# Side-chain swaps in a minibinder against an AAA domain-containing protein

The target was an AAA domain-containing protein from Actinomycetes.

Target sequence: MAASEIRPRRAAAQVRAALADTRVVLINGARQAGKSTLVKLVAGDRAVERRDLDRPQDRAAAVADPVGFVDQPGLLVIDEIQRVPELLLAIKVAVDDDPRAGRFLLTGSSRLFGMLAAPDALPGRMETVELWPFSQGELDGGPDGLSTPSSTQVRA

Starting binder sequence: SREEIIAFARRLLREEGDDEDALQFAFFVIVLFPNVSKDFIREAIEQLEKQRGKTKDEEEKEELASMIRILRAQLKSQ

The two are predicted to dock like this:
């Protein structure tokens, strides 16, 4: 067990736990060099499709056919979900039609998306788990686990 | 609670309605939460239209137009 792998494993464990019982998981992290590593750890060996809405081709495909874009058999990871508002509605419809856990992992860069991560914010459709303490030098297994500073936690 | 989140989003929209984050948050709350009031939806549309009129970024204009269209459709369905 290498020390450098401990931080991604903690974040991945949190995201994986959320995906196990939630249809849609939102990660609020503006720009992280570690997103690809986190997605790999969360996915393990299972098939994962990834789309990045900062890429014009992915954005155009999403706008042209939002329903088809989100109709994926496994885990679909969508970066920068705020770039294509139509996808949010398509995701809502998709999870209403097929409520399996672990369908969507979304990222966005809004500072307010953490408020959607509050435990009771979106019962039934989307629950958000977020926080990514990839903060530099983050070896602090302890204090950062305290949710006291998470003013992003909104009481539902 | 859900009511508290809706109220916060609505208040933030009124106080910081030209802030991209506040607009996106209001949009997400309206789309994802059931039974938000028509007045909140109308307020959000008004602020989105205002921002769409001010921005010079063509991609932002398109994103705002999409949000407005979605919220107008939701307003009709309620």
């Amino acid at each position: 067990m290498a020390a450098s792998e401990i931080r991604p494993r903690r974040a991945a464990a949190q995201v994986r736990a959320a995906l196990a019982d939630t249809r849609v998981v939102l990660i609020n992290g503006a720009r992280q060099a570690g997103k690809s590593t986190l997605v790999k750890l969360v996915a393990g060996d299972r098939a994962v499709e990834r789309r990045d809405l900062d890429r014009p081709q992915d954005r155009a495909a999403a706008v042209a056919d939002p329903v088809g874009f989100v109709d994926q058999p496994g885990l679909l990871v969508i970066d920068e979900i705020q770039r294509v508002p139509e996808l949010l509605l398509a995701i809502k419809v998709a999870v209403d039609d097929d409520p399996r856990a672990g369908r969507f992992l979304l990222t966005g860069s809004s500072r307010l998306f953490g408020m959607l991560a509050a435990p009771d914010a979106l019962p039934g459709r989307m629950e958000t788990v977020e926080l990514w303490p990839f903060s530099q030098g983050e070896l602090d297994g302890g204090p950062d686990g305290l949710s006291t500073p998470s003013s992003t936690q909104v009481r539902a | 609670s859900r009511e508290e989140i809706i109220a916060f989003a609505r208040r933030l929209l009124r106080e910081e309605g030209d802030d991209e984050d506040a607009l996106q948050f209001a949009f997400f709350v309206i789309v994802l939460f059931p039974n938000v009031s028509k007045d909140f939806i109308r307020e959000a549309i008004e602020q989105l239209e205002k921002q769409r009129g001010k921005t010079k970024d063509e991609e932002e204009k398109e994103e705002l137009a999409s949000m407005i269209r979605i919220l107008r459709a939701q307003l009709k369905s309620q």

All structures and outcomes described here were predicted by computation, and none was verified by measurement.

## 1. F8R

F8R was a large gain for predicted binding. In the binder's first helix, Phe8 had rested against target Met115, whereas Arg8 only grazed Met115 and Ala118. Nearby, binder Asp21 gained a hydrogen bond to target Ser109 and gave up its salt bridge to Arg111. Target Leu112 lost contact with binder Leu12 but met Gln24 and Phe28 of the second helix.

Since the arginine itself touched so little, the benefit may have come from letting the second helix settle differently. This variant became the template, the best design so far and the basis for the next swap.

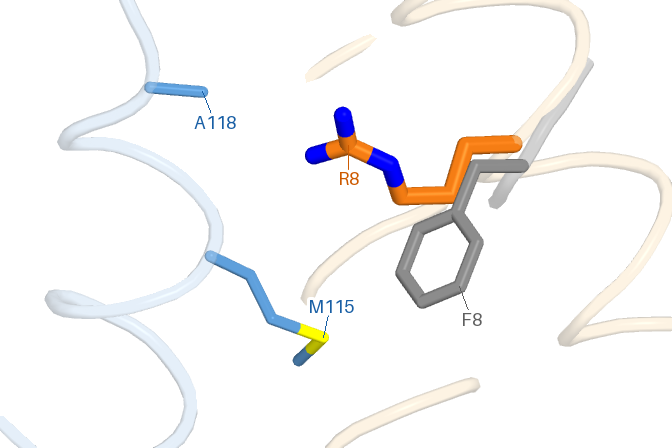
F8R beside target Met115 and Ala118, with the old side chain in gray, the new one in orange and target residues in blue. Throughout, dashed lines are the polar contacts of just the one model drawn; the description keeps to bonds found in a majority of the models.

## 2. R69L

This step evaluated R69L, and the result was predicted to be a far looser binder than the template. Arg69, in the binder's fourth helix, had formed a salt bridge with target Glu86. With leucine there, the binder could not be placed reliably on the target. Leucine is shorter and uncharged, so loss of the charge pair was the likely cause. The template kept Arg69.

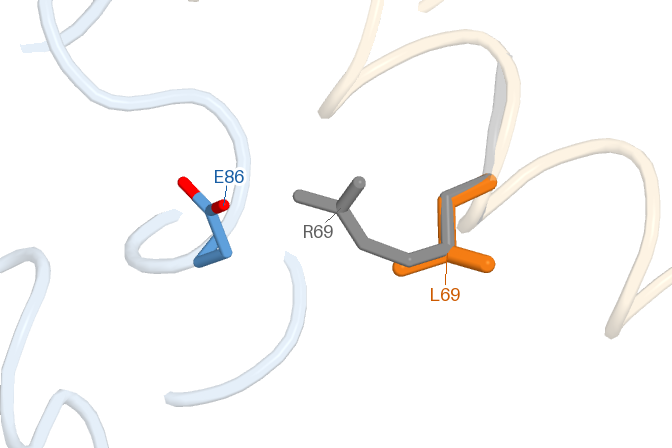
R69L laid onto the earlier design's pose, with target Glu86.

## 3. Q24I

For the Q24I variant, the predicted strength of binding shrank. Gln24, in the binder's second helix, had lain against target Gln82 and Leu112. Isoleucine kept both and added Pro85, but binder Phe27 traded target Leu88 for Glu86, and binder Glu59 lost its salt bridge to target Arg83.

A stiff, branched side chain may have displaced neighbors that the flexible glutamine accommodated. An added contact at one position has to be weighed against changes elsewhere. The swap was dropped.

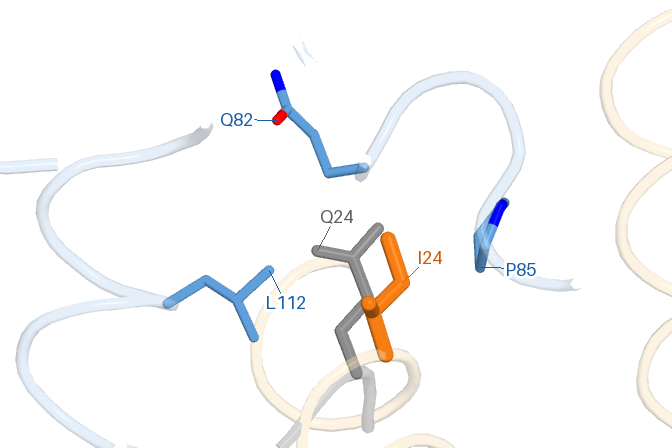
Q24I with target Gln82, Pro85 and Leu112.

## 4. R2A

R2A was a gain for computed binding. Near the start of the binder's first helix, Arg2 had only brushed target Asp120, and Ala2 was similarly marginal beside Ala121. Elsewhere, binder Leu12 gained contact with target Met115, and binder Phe28 with target Ile81 and Gln82, while binder Leu32 and Phe33 left target Pro123.

Trimming a long, charged side chain at the rim perhaps let the central residues seat better. The swap was carried forward, making F8R/R2A the template.

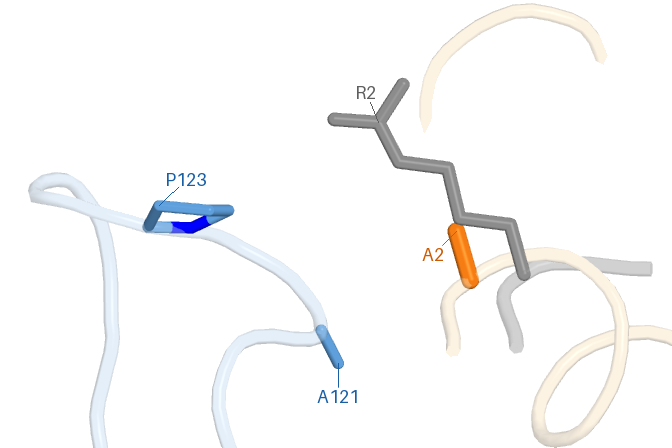
R2A with target Ala121 and Pro123.

## 5. Q24I

Q24I was evaluated on the updated template, and the resulting binder was modelled as far looser. Binder Ile24 again added target Pro85 to Gln82 and Leu112, and binder Phe27 again exchanged target Leu88 for Glu86. This time binder Phe28 also lost the contact with target Gln82 that had appeared with R2A.

Undoing part of that arrangement might explain why the penalty was larger than in step 3. Gln24 stayed.

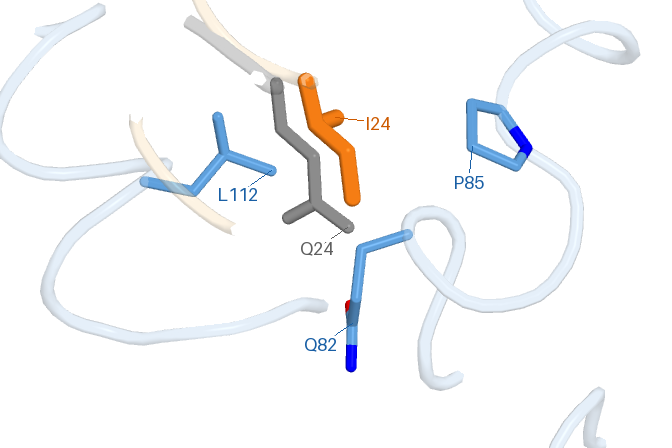
Q24I beside target Gln82, Pro85 and Leu112.

## 6. R69E

For the R69E variant, the expected strength of binding fell sharply. The swap reversed the charge of the binder residue that had paired with target Glu86, and no dependable model of the complex emerged. Neighboring carboxylates would tend to repel, but neutral leucine had also fared badly, so the simplest inference was that this position needed its positive charge. The template was unchanged.

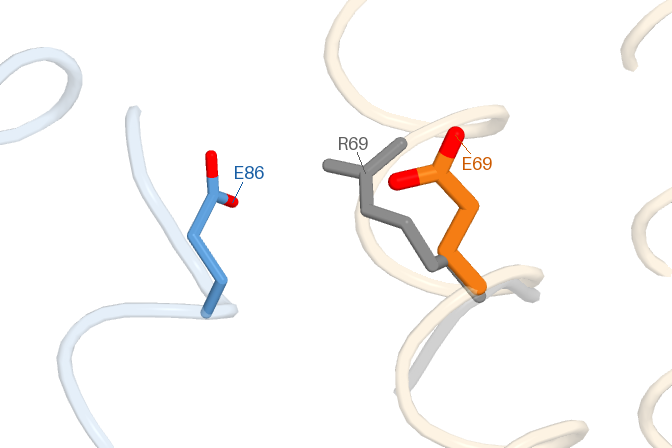
R69E with target Glu86.

## 7. V31Q

V31Q was a large loss for predicted binding. Val31, in the binder's second helix, had nestled against target Leu88 and Leu89. The variant had no trustworthy bound position, so its contacts could not be read. Glutamine would bring a longer, polar side chain to a leucine surface that offers its amide little hydrogen bonding, which plausibly made it a poor match. Val31 was retained.

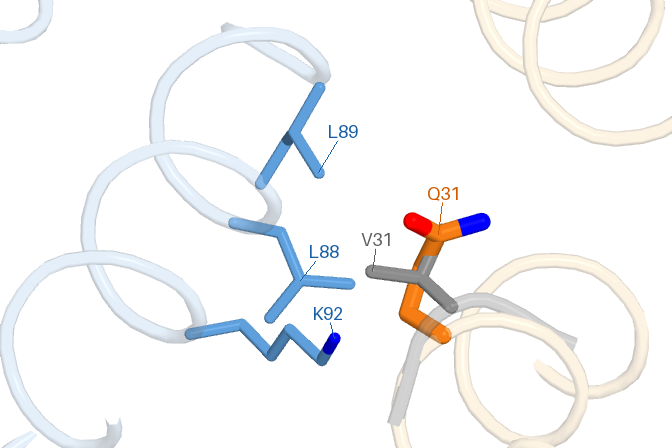
V31Q laid onto the earlier design's pose, with target Leu88, Leu89 and Lys92.

## 8. F33G

The swap under evaluation was F33G, and it gave a binder computed to be much looser than the template. Phe33, in the loop after the binder's second helix, had covered target Ala121 and Leu122. Glycine made only glancing contact with Leu122 and Arg125. Binder Ile5 also lost target Ala118, and binder Phe28 lost target Gln82.

Removing the ring probably uncovered a hydrophobic patch and may have slackened the loop. A regained salt bridge from binder Asp21 to target Arg111 did not make up the difference, and Phe33 stayed.

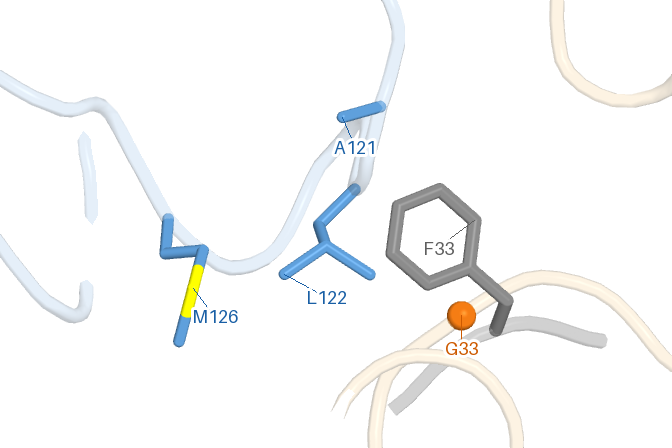
F33G with target Ala121, Leu122 and Met126.

## 9. E63Q

For the E63Q variant, the modelled strength of binding declined. Glu63, in the binder's fourth helix, had both leaned on target Arg83 and formed a salt bridge with it. Glutamine preserved the packing without the bridge, and binder Phe28 lost contact with target Gln82.

Because glutamine is nearly the same shape as glutamate, this comparison pointed fairly directly to the value of the negative charge. The swap was not adopted.

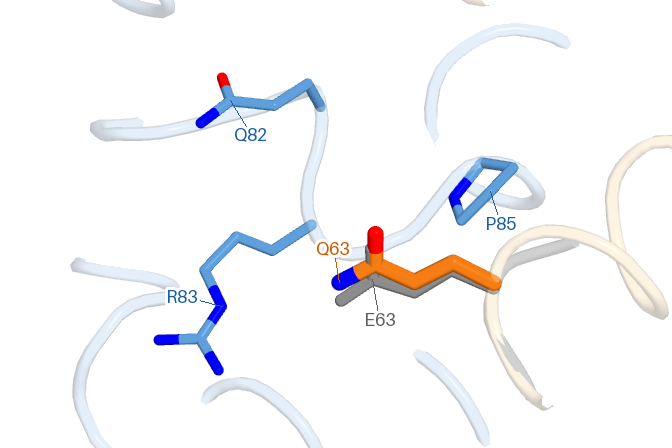
E63Q with target Gln82, Arg83 and Pro85.

## 10. E63D

E63D was a heavy loss for predicted binding. Binder Glu63 had lain along target Arg83 and paired with its charge, but the aspartate variant could not be positioned with confidence. Aspartate keeps the charge on a side chain one carbon shorter. Together with step 9, this suggested that the position needed reach as well as charge, and that reach mattered more. The template kept Glu63.

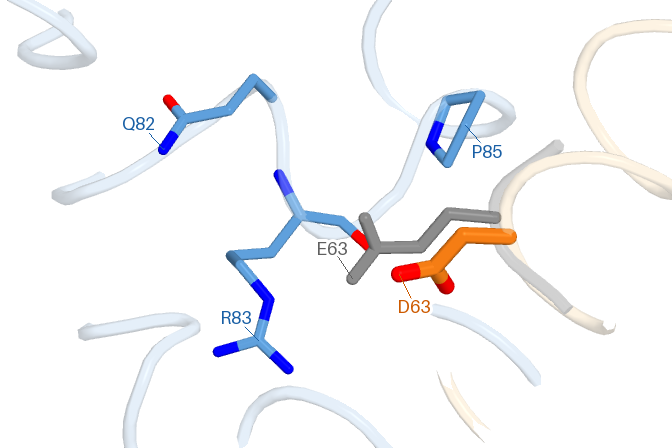
E63D laid onto the earlier design's pose, with target Gln82, Arg83 and Pro85.

## 11. F25P

This step tested F25P, and the resulting binder was expected to hold the target far more loosely. Phe25, in the binder's second helix, had spanned target Leu112, Met115 and Leu116. Proline no longer reached Leu116, and binder Asp21 lost its hydrogen bond to target Ser109, although binder Arg8 gained packing against target Met115.

Proline also lacks the backbone amide hydrogen that a helix uses, so lost hydrophobic surface and helix distortion could both have contributed. The swap was discarded.

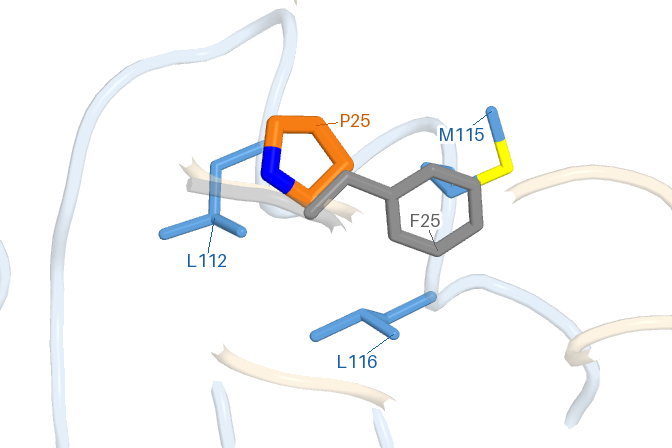
F25P with target Leu112, Met115 and Leu116.

## 12. E16R

For the E16R variant, the computed strength of binding dropped steeply. Glu16, in the loop between the binder's first two helices, had made a salt bridge with target Arg111. Arg16 found no lasting partner on the target. The swap removed an attraction and put like charges near one another, either of which could have accounted for the cost. Glu16 remained in the template.

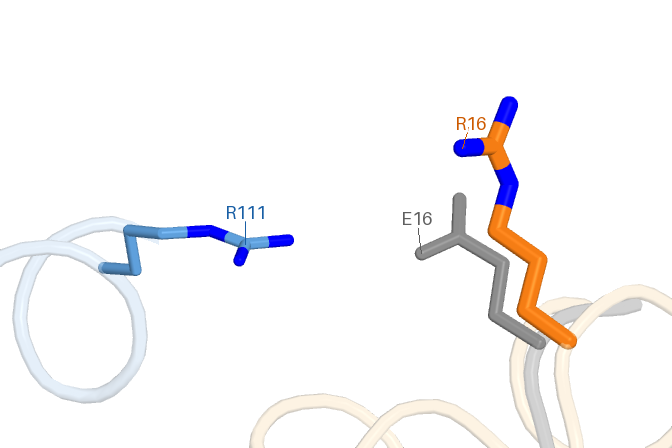
E16R with target Arg111.

## 13. F28N

F28N was a major loss for modelled binding. From the binder's second helix, Phe28 had sat among target Ile81, Gln82, Leu88, Leu112 and Leu116, bridging separate helical stretches of the target. The asparagine variant yielded no convincing bound arrangement. A small polar amide presumably could not fill this largely hydrophobic pocket as the aromatic ring had. Phe28 was kept.

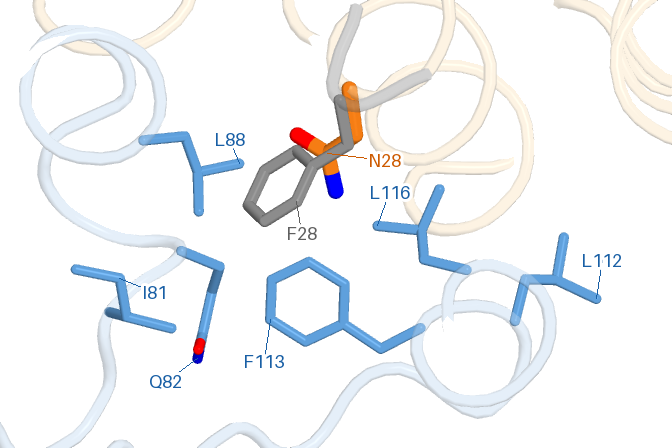
F28N laid onto the earlier design's pose, with target Ile81, Gln82, Leu88, Leu112, Phe113 and Leu116.

## 14. V31A

When V31A was evaluated, the prediction was a much looser binder than the template. Alanine lacks the branches with which binder Val31 had met target Leu88 and Leu89, and the variant's placement was too uncertain to interpret. Since both a longer polar residue and a smaller nonpolar one had fared badly, the site appeared to require hydrophobic bulk of about valine's size. The template stood.

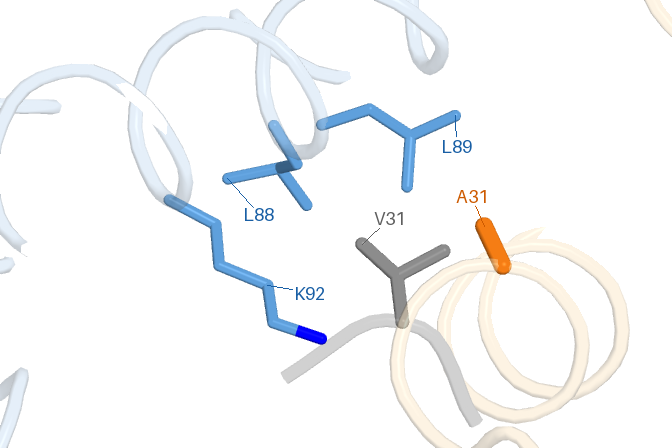
V31A laid onto the earlier design's pose, with target Leu88, Leu89 and Lys92.

## 15. L12F

For the L12F variant, the predicted strength of binding persisted at about the same level. Leu12, in the binder's first helix, had touched target Met115. Phenylalanine kept that contact and extended to target Arg111, which also regained its salt bridge with binder Asp21.

The position seemed to have room for a larger hydrophobic residue, though the contacts did not explain why the additions brought no clear benefit. The template retained Leu12.

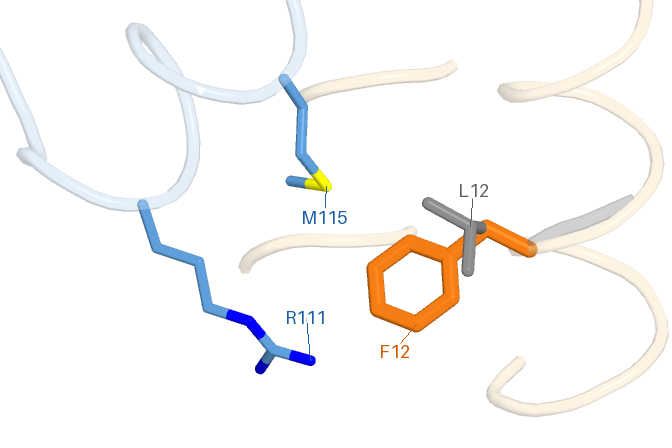
L12F with target Arg111 and Met115.

## 16. Q24Y

Q24Y was a loss for expected binding. Binder Tyr24 lay against target Gln82 and Leu112 just as glutamine had, while binder Ile5 lost its contact with target Ala118. The local contacts offered no explanation, although the rigid ring may have shifted how the binder sat. The swap was set aside.

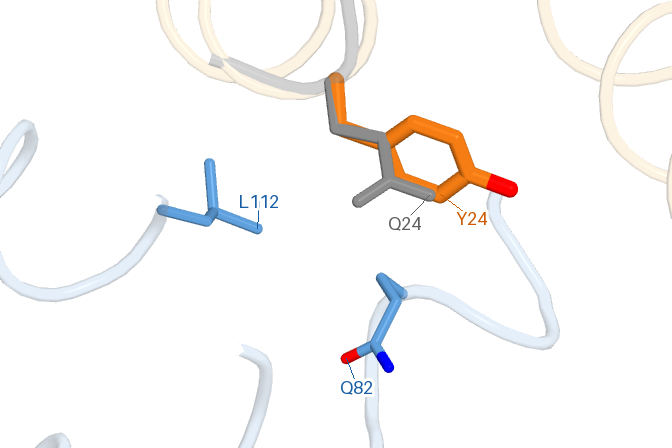
Q24Y with target Gln82 and Leu112.

## 17. Q24T

This step examined Q24T, and the resulting binder was computed to be far looser than the template. Binder Thr24 kept target Leu112 but exchanged Gln82 for Pro85. Binder Phe27 moved from target Leu88 to Glu86, and binder Phe25 lost target Leu112.

Threonine and isoleucine both branch next to the backbone, which helices tend to disfavor, and both produced the same change at Phe27. With tyrosine also unfavorable, the position seemed best served by a slender, flexible side chain. Gln24 stayed.

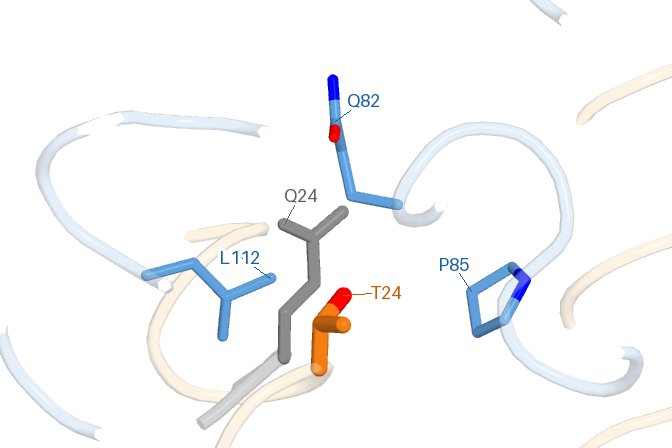
Q24T with target Gln82, Pro85 and Leu112.

## 18. A2G

A2G was roughly binding-neutral in the prediction. Binder Gly2, like Ala2, only skimmed target Ala121, and no other contacts changed. The alanine methyl group therefore appeared to add little, which suggested that the gain in step 4 had come from removing arginine. The template kept Ala2.

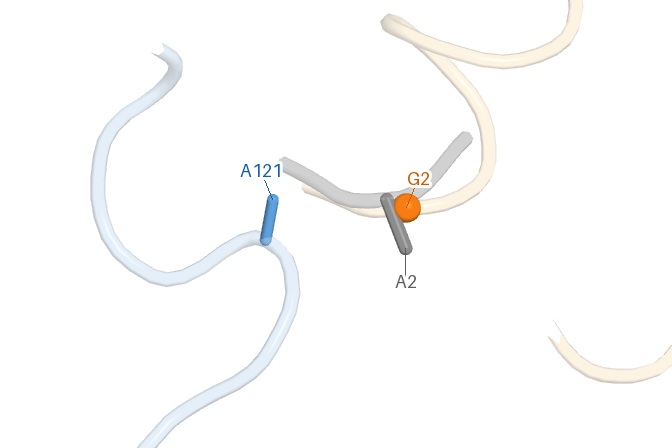
A2G with target Ala121.

## 19. M67K

For the M67K variant, the modelled strength of binding shrank greatly. Met67, in the binder's fourth helix, had rested on target Pro85, and with lysine no reliable complex was obtained. Lysine is similarly long and flexible, but it ends in a charge that was probably costly to bury beside the nonpolar proline ring. The swap was rejected.

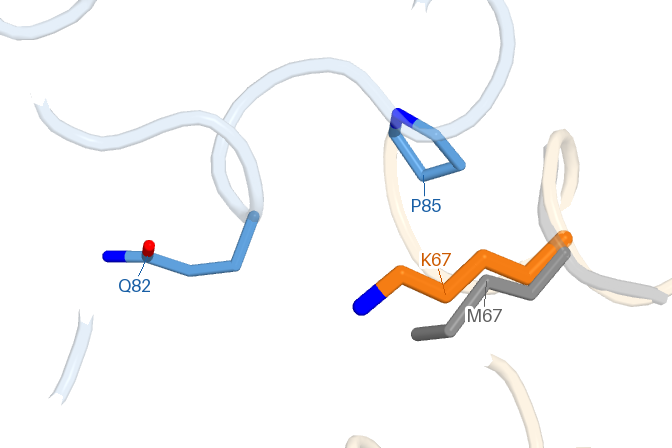
M67K laid onto the earlier design's pose, with target Gln82 and Pro85.

## The best design and what the predictions favored

The best design overall was F8R/R2A, predicted to bind far better than the starting binder. Its interface was modelled with confidence, and in that final model binder Arg8 made a hydrogen bond to the backbone of target Met115.

Final binder sequence: SAEEIIARARRLLREEGDDEDALQFAFFVIVLFPNVSKDFIREAIEQLEKQRGKTKDEEEKEELASMIRILRAQLKSQ

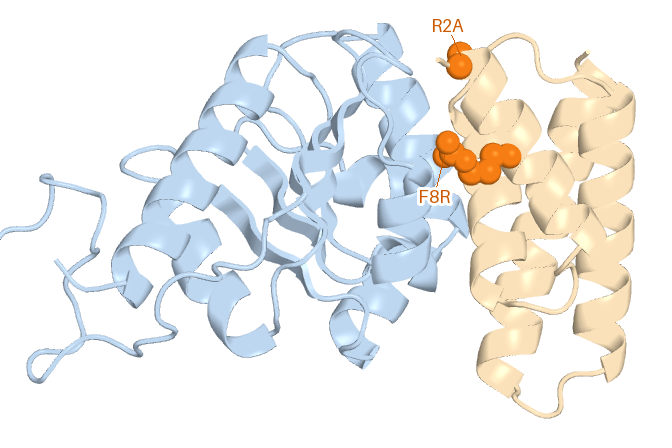
The whole final complex, with the target in pale blue, the binder in pale orange and the side chains that differ from the start as orange spheres.

The predictions favored a hydrophobic center built on the binder's second helix. They preferred aromatic rings at binder positions 25 and 28, facing target Leu112 and Leu116, and a valine-sized nonpolar residue at 31, facing target Leu88 and Leu89. Binder Phe33 on target Ala121 and Leu122, and binder Met67 on target Pro85, extended this surface. At binder position 24, glutamine outperformed every replacement tried.

Around that center, the predictions favored complementary charges with enough reach: binder Glu16 for target Arg111, binder Glu63 for target Arg83, and binder Arg69 for target Glu86. The room for change lay in the binder's first helix, where arginine was preferred to phenylalanine at 8, a small residue suited 2, and either leucine or phenylalanine served at 12.

The changes to avoid, by these predictions, were shrinking the central hydrophobic residues or making them polar, putting proline in the second helix, placing a branched or aromatic residue at 24, and neutralizing, reversing or shortening the side chains that formed those salt bridges.